The target is a bacterial YdhG-like domain-containing protein.

Target sequence: MPSQRINQLLEDIQFLNPAHFELLQGVRKLVLELDRTMTEEVKYGGILFSANKAFCGIFAYSQHVSLEFSAGASLPDPHQILEGAGKLRRHIKLRSLPDAATKRVFEYLMAAYKMRAASA

Starting antibody Fv: VH: QVQLVQSGAEVKKPGSSVKVSCKASGGTFSNYDYSWVRQAPGQGLEYLGYIDDVDLETRYNQKFKGRVTITADKSTSTAYMELSSLRSEDTAVYYCARWYWGPIGEGQLDYWGQGTMVTVSS VL: DVVMTQSPLSLPVTLGQPASISCRSSQSLLDSFGYEPLYWFQQRPGQSPRRLIYKASNRASGVPDRFSGSGSGTDFTLKISRVEAEDVGVYYCMQGLQDPYTFGQGTKLEIK

All structures and binding effects here are computed predictions that still need testing by experiment.

## Variant 1

With each chain numbered sequentially, the changes are D to Q at VH position 55, F to L at VL position 33 and Y to R at VL position 35. In the starting design, the first baseline, VH D55 rests against target Q4. VL F33 lies on a target patch including L48, C56 and F59, while VL Y35 contacts target Y44 and R89 and hydrogen-bonds to E68.

The combination appears to impair predicted binding. No reliable bound structure emerges, but losing the aromatic rings may cost packing.

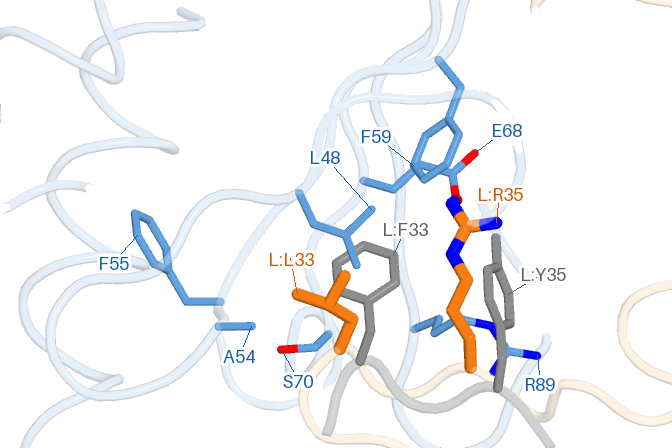
F to L at VL position 33 and Y to R at VL position 35 near target L48, F59 and E68, with old side chains gray, new ones orange and target residues blue. These views use one predicted model apiece and draw its polar contacts as dashes; the text follows the consensus of the predictions, so the two can differ.

## Variant 2

This variant changes D to F at VH position 55 and D to M at VL position 31. VH D55 contacts target Q4, and VL D31 both packs against and hydrogen-bonds to target Y44.

Predicted binding trails far behind that of the baseline. The new contacts are uncertain, though methionine would be a poor substitute for aspartate as a hydrogen-bond acceptor.

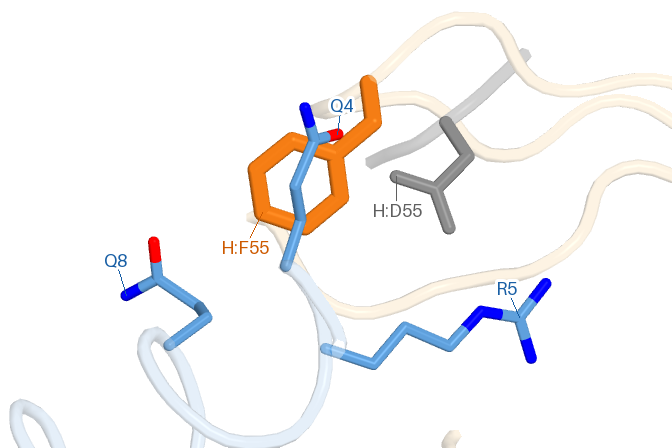
D to F at VH position 55, beside target Q4, R5 and Q8.

## Variant 3

VL takes D to Y at position 31 and Y to V at position 35. Both original residues touch target Y44, and VL Y35 also reaches target E68 and R89.

For this variant, the computed strength of binding shrinks sharply. Its placement is unresolved, but altering both neighbours of target Y44 plausibly disrupts the fit around that ring.

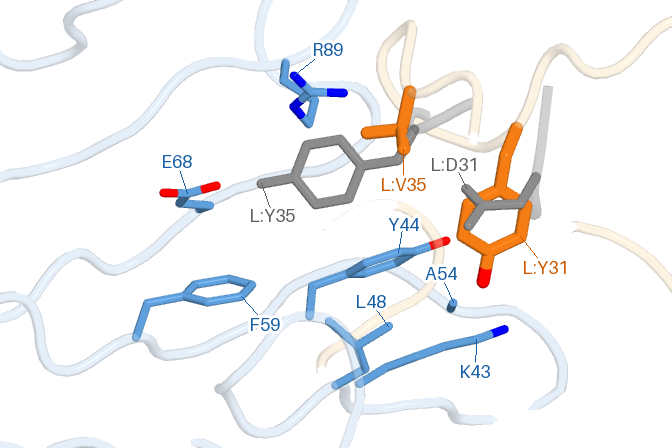
D to Y at VL position 31 and Y to V at VL position 35, overlaid on the baseline pose near target Y44, E68 and R89.

## Variant 4

The changes are D to W at VH position 52, V to H at VH position 54 and F to Q at VL position 33. VH D52 forms a salt bridge with target R5, VH V54 meets target Q4, and VL F33 covers the target's L48 patch.

Their expected effect on binding is to weaken it. No dependable geometry shows why, although tryptophan cannot keep the salt bridge and glutamine is a polar replacement for a hydrophobic ring.

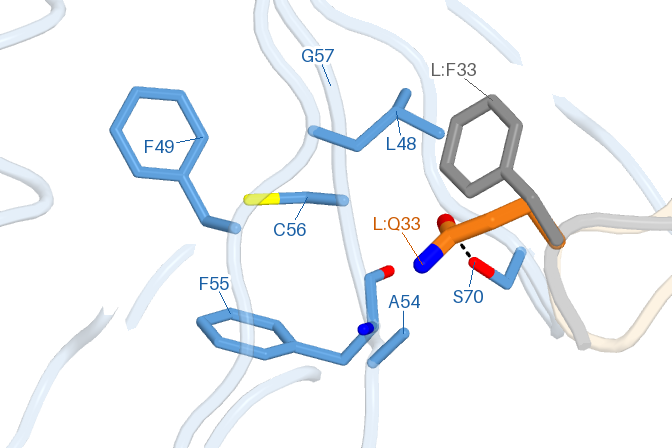
F to Q at VL position 33, among target L48, F49, A54 and C56.

## Variant 5

This variant combines D to S at VH position 33, G to A at VH position 105 and D to S at VL position 31. VH D33 pairs with the charge of target R5, VH G105 grazes target Y61, and VL D31 hydrogen-bonds to target Y44.

Set against the baseline, its modelled binding is inferior. The complex is too uncertain to inspect, but removing carboxylates from interface positions is a likely cost.

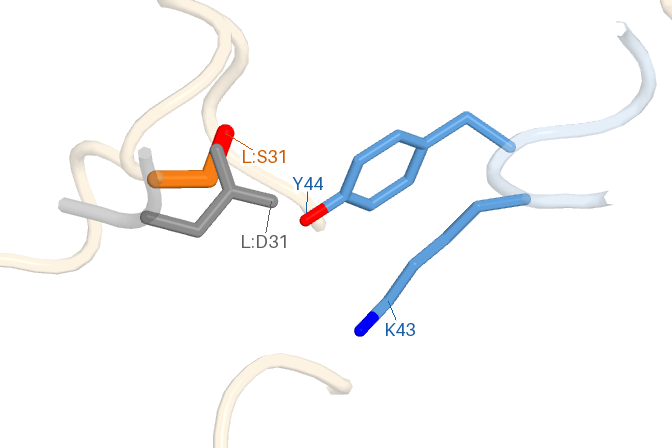
D to S at VL position 31, next to target K43 and Y44.

## Variant 6

Here P to F at VH position 103 joins S to Y at VL position 32 and G to Y at VL position 34. VH P103 sits against target L9, D12 and I13. VL S32 skims target A54 and S70, and the VL G34 backbone hydrogen-bonds to target R89.

In predicted binding, this is a large step backward from the baseline. New contacts cannot be assigned; the added rings may crowd the interface or reshape loops that depend on proline and glycine.

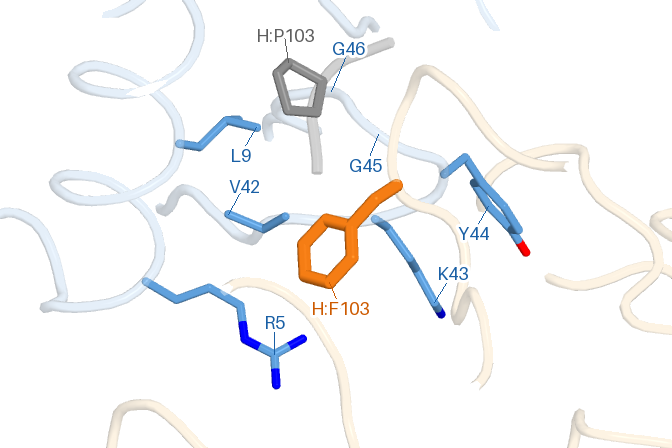
P to F at VH position 103, overlaid on the baseline pose near target L9, Y44 and G45.

## Variant 7

The changes are D to E at VH position 52, a salt-bridge partner of target R5, and D to I at VL position 31, a hydrogen-bond partner of target Y44.

Together they appear to impair computed binding severely, and no trustworthy pose results. Isoleucine cannot make the side-chain hydrogen bond, while glutamate keeps the charge but may misplace it.

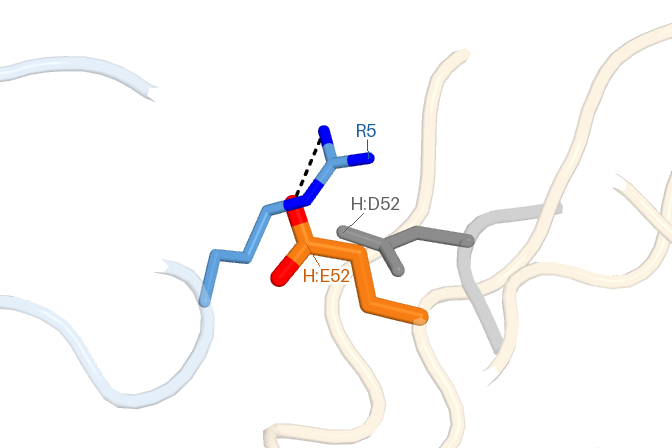
D to E at VH position 52, with target R5.

## Variant 8

This variant makes D to G at VH position 55, G to M at VH position 102 and P to L at VL position 37. VH D55 contacts target Q4. VH G102 only brushes target L9 and G45, as VL P37 does target Y44.

Binding is predicted to trail that of the baseline. With the pose undetermined, contacts offer no explanation, though each change could alter loop flexibility.

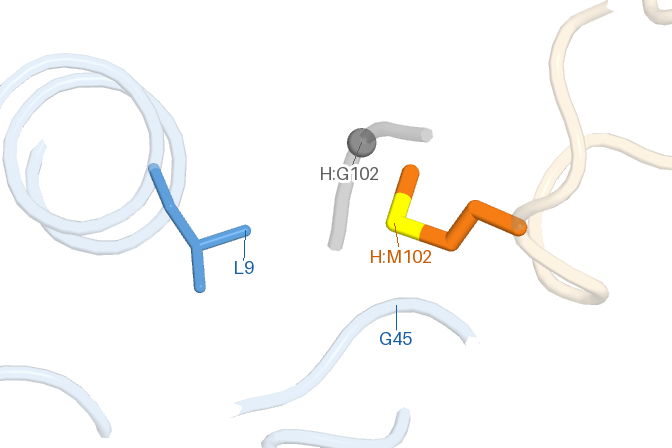
G to M at VH position 102, overlaid on the baseline pose beside target L9 and G45.

## Variant 9

The changes are G to N at VH position 102, G to Q at VH position 105 and D to M at VL position 31. The glycines scarcely reach the target, whereas VL D31 engages target Y44.

The expected strength of binding shrinks greatly, so the starting design remains the baseline. The bound arrangement is unclear, but every variant so far that replaces VL D31 fares worse. That implicates the aspartate, although it is never changed alone.

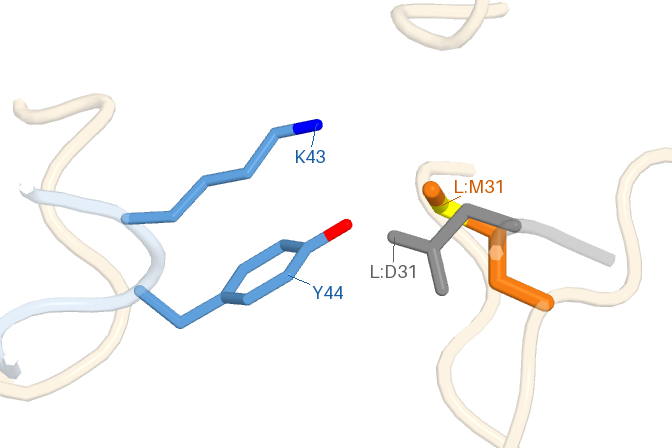
D to M at VL position 31, overlaid on the baseline pose near target K43 and Y44.

## Variant 10

The single change is G to Y at VH position 102, in CDR-H3, where glycine makes only glancing contact with target L9 and G45.

Its predicted effect is to strengthen binding, and this variant becomes the baseline. VH Y102 packs against L9 and D12 on a target helix and hydrogen-bonds to D12. VH N31 trades its bond to target D12 for contact with Q8, and VH P103 shifts from target D12 to G45. Tyrosine probably helps by supplying both a broad surface and a polar bond. Methionine and asparagine came with other changes, so their own effects here are unknown.

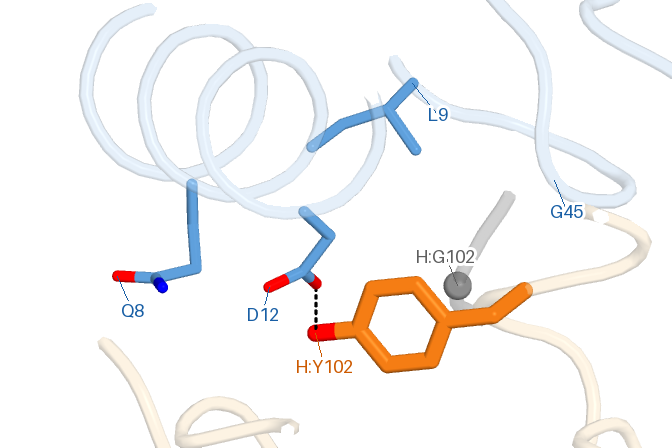
G to Y at VH position 102, with target Q8, L9, D12 and G45.

## Variant 11

This variant changes W to E at VH position 101, where tryptophan lies against target R5 and V42.

Compared with the baseline, its computed binding is about the same, and the change is not kept. VH E101 holds no stable target contact, which suggests that the tryptophan's packing contributes little.

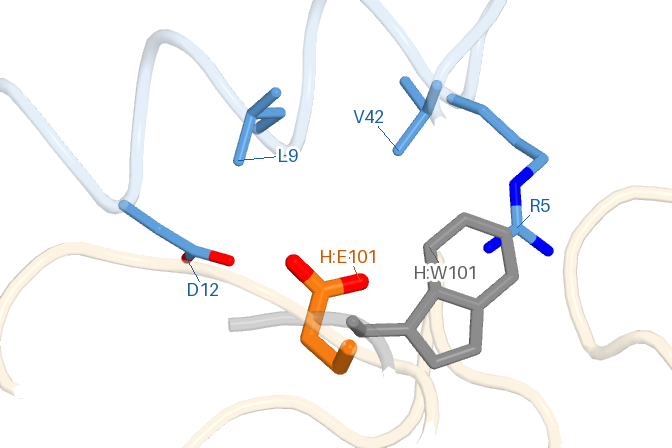
W to E at VH position 101, near target R5 and V42.

## Variant 12

The change is G to P at VH position 105, at the fringe of target A60, Y61 and S62.

For modelled binding, this is neither a gain nor a loss, and the baseline stands. Proline settles against target A60 and Y61, but VH P103 loses target G45 and VL L30 loses target L88. These shifts may cancel out.

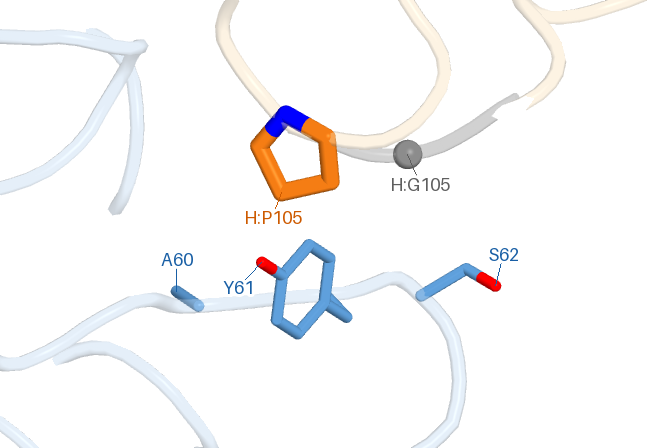
G to P at VH position 105, beside target A60, Y61 and S62.

## Variant 13

This variant pairs N to L at VH position 31 with K to V at VL position 55. VH N31 touches target Q8, while VL K55 rests on target Y44 and hydrogen-bonds to Y61.

The pair appears to improve predicted binding, and both changes carry forward. VH L31 has no lasting target contact. VL V55 still meets target Y44, now joined by VH W101, while VH Y102 loses its packing against target L9 and D12. The contacts do not clearly explain the gain, though removing a positive charge might suit a site bearing target K43 and R89.

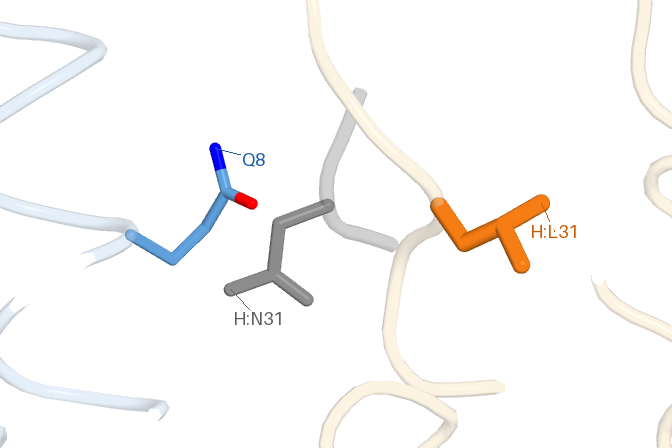
N to L at VH position 31, with target Q8.

## Variant 14

The changes are D to I at VH position 33, G to D at VH position 105 and V to K at VL position 55. VH D33 forms a salt bridge with target R5, VH G105 lightly touches target A60 to S62, and VL V55 contacts target Y44.

Expected binding falls behind that of the baseline, which is retained. VH D105 meets target S62 and VL K55 regains its bond to target Y61, but VH I33 finds no steady partner. The lost salt bridge is a plausible cause, consistent with variant 5, though the other changes may contribute.

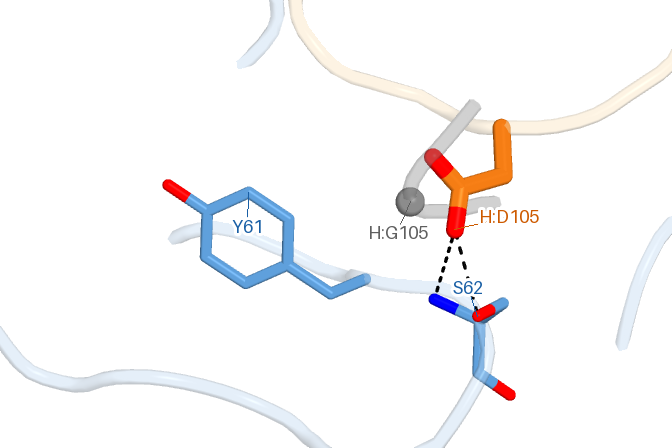
G to D at VH position 105, next to target Y61 and S62.

## Variant 15

This variant combines W to D at VH position 101, G to I at VH position 105 and S to D at VL position 32. In the baseline, VH W101 packs against target Y44 and G45. VH G105 skirts target A60 to S62, and VL S32 grazes target A54 and S70.

The predicted strength of binding grows, and all three changes are kept. VH D101 still contacts target Y44, VH I105 just reaches target L16, and VL D32 remains peripheral. VH P103 gains target G45 and Y61, VH I104 gains target A60, and VH F29 loses target D12. A better-seated CDR-H3 or the added negative charge may be responsible, but no single change can be credited.

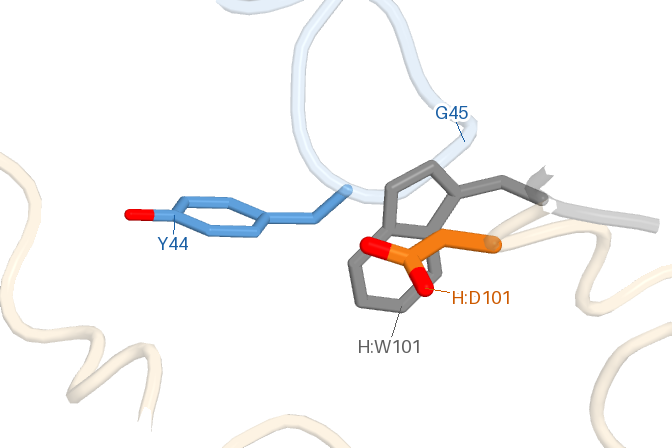
W to D at VH position 101, beside target Y44 and G45.

## What the predictions favor

Variant 15 is the best design overall, with predicted binding far better than the start and an interface modelled with moderate confidence. It carries VH L31, D101, Y102 and I105, plus VL D32 and V55.

Final sequence: VH: QVQLVQSGAEVKKPGSSVKVSCKASGGTFSLYDYSWVRQAPGQGLEYLGYIDDVDLETRYNQKFKGRVTITADKSTSTAYMELSSLRSEDTAVYYCARWYDYPIIEGQLDYWGQGTMVTVSS VL: DVVMTQSPLSLPVTLGQPASISCRSSQSLLDDFGYEPLYWFQQRPGQSPRRLIYVASNRASGVPDRFSGSGSGTDFTLKISRVEAEDVGVYYCMQGLQDPYTFGQGTKLEIK

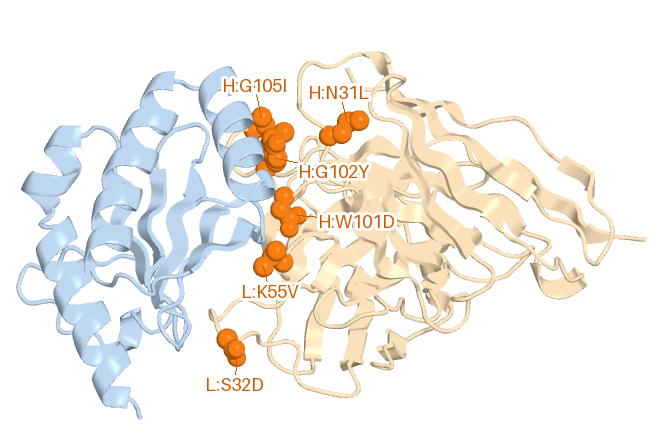
The final complex, with the target pale blue, the binder pale orange and side chains that differ from the start as orange spheres.

In VH, the predictions favor aspartates at positions 33 and 52 to pair with target R5. Tyrosine at position 102, the only gain traced to a single change, ends up against target D12 and L16. VH P103 and I104 supply nonpolar packing around target Y61, with the I104 backbone hydrogen-bonding to target A60 and S62. VH positions 101 and 105 look more permissive: the first accepts an acid, the second proline or isoleucine.

In VL, the favored arrangement surrounds target Y44 with D31, Y35, P37 and V55. VL D31 also forms a salt bridge with target K43, and VL Y35 hydrogen-bonds to target E68. An aromatic VL F33 covers target L48, F49 and A54, while VL G34 offers its backbone to target R89.

The predictions argue against replacing VH D33, VH D52 or VL D31, removing the rings at VL positions 33 and 35, or adding bulky aromatics together at VH position 103 and VL positions 32 and 34. These cautions all rest on combined changes, so each position's share remains an inference.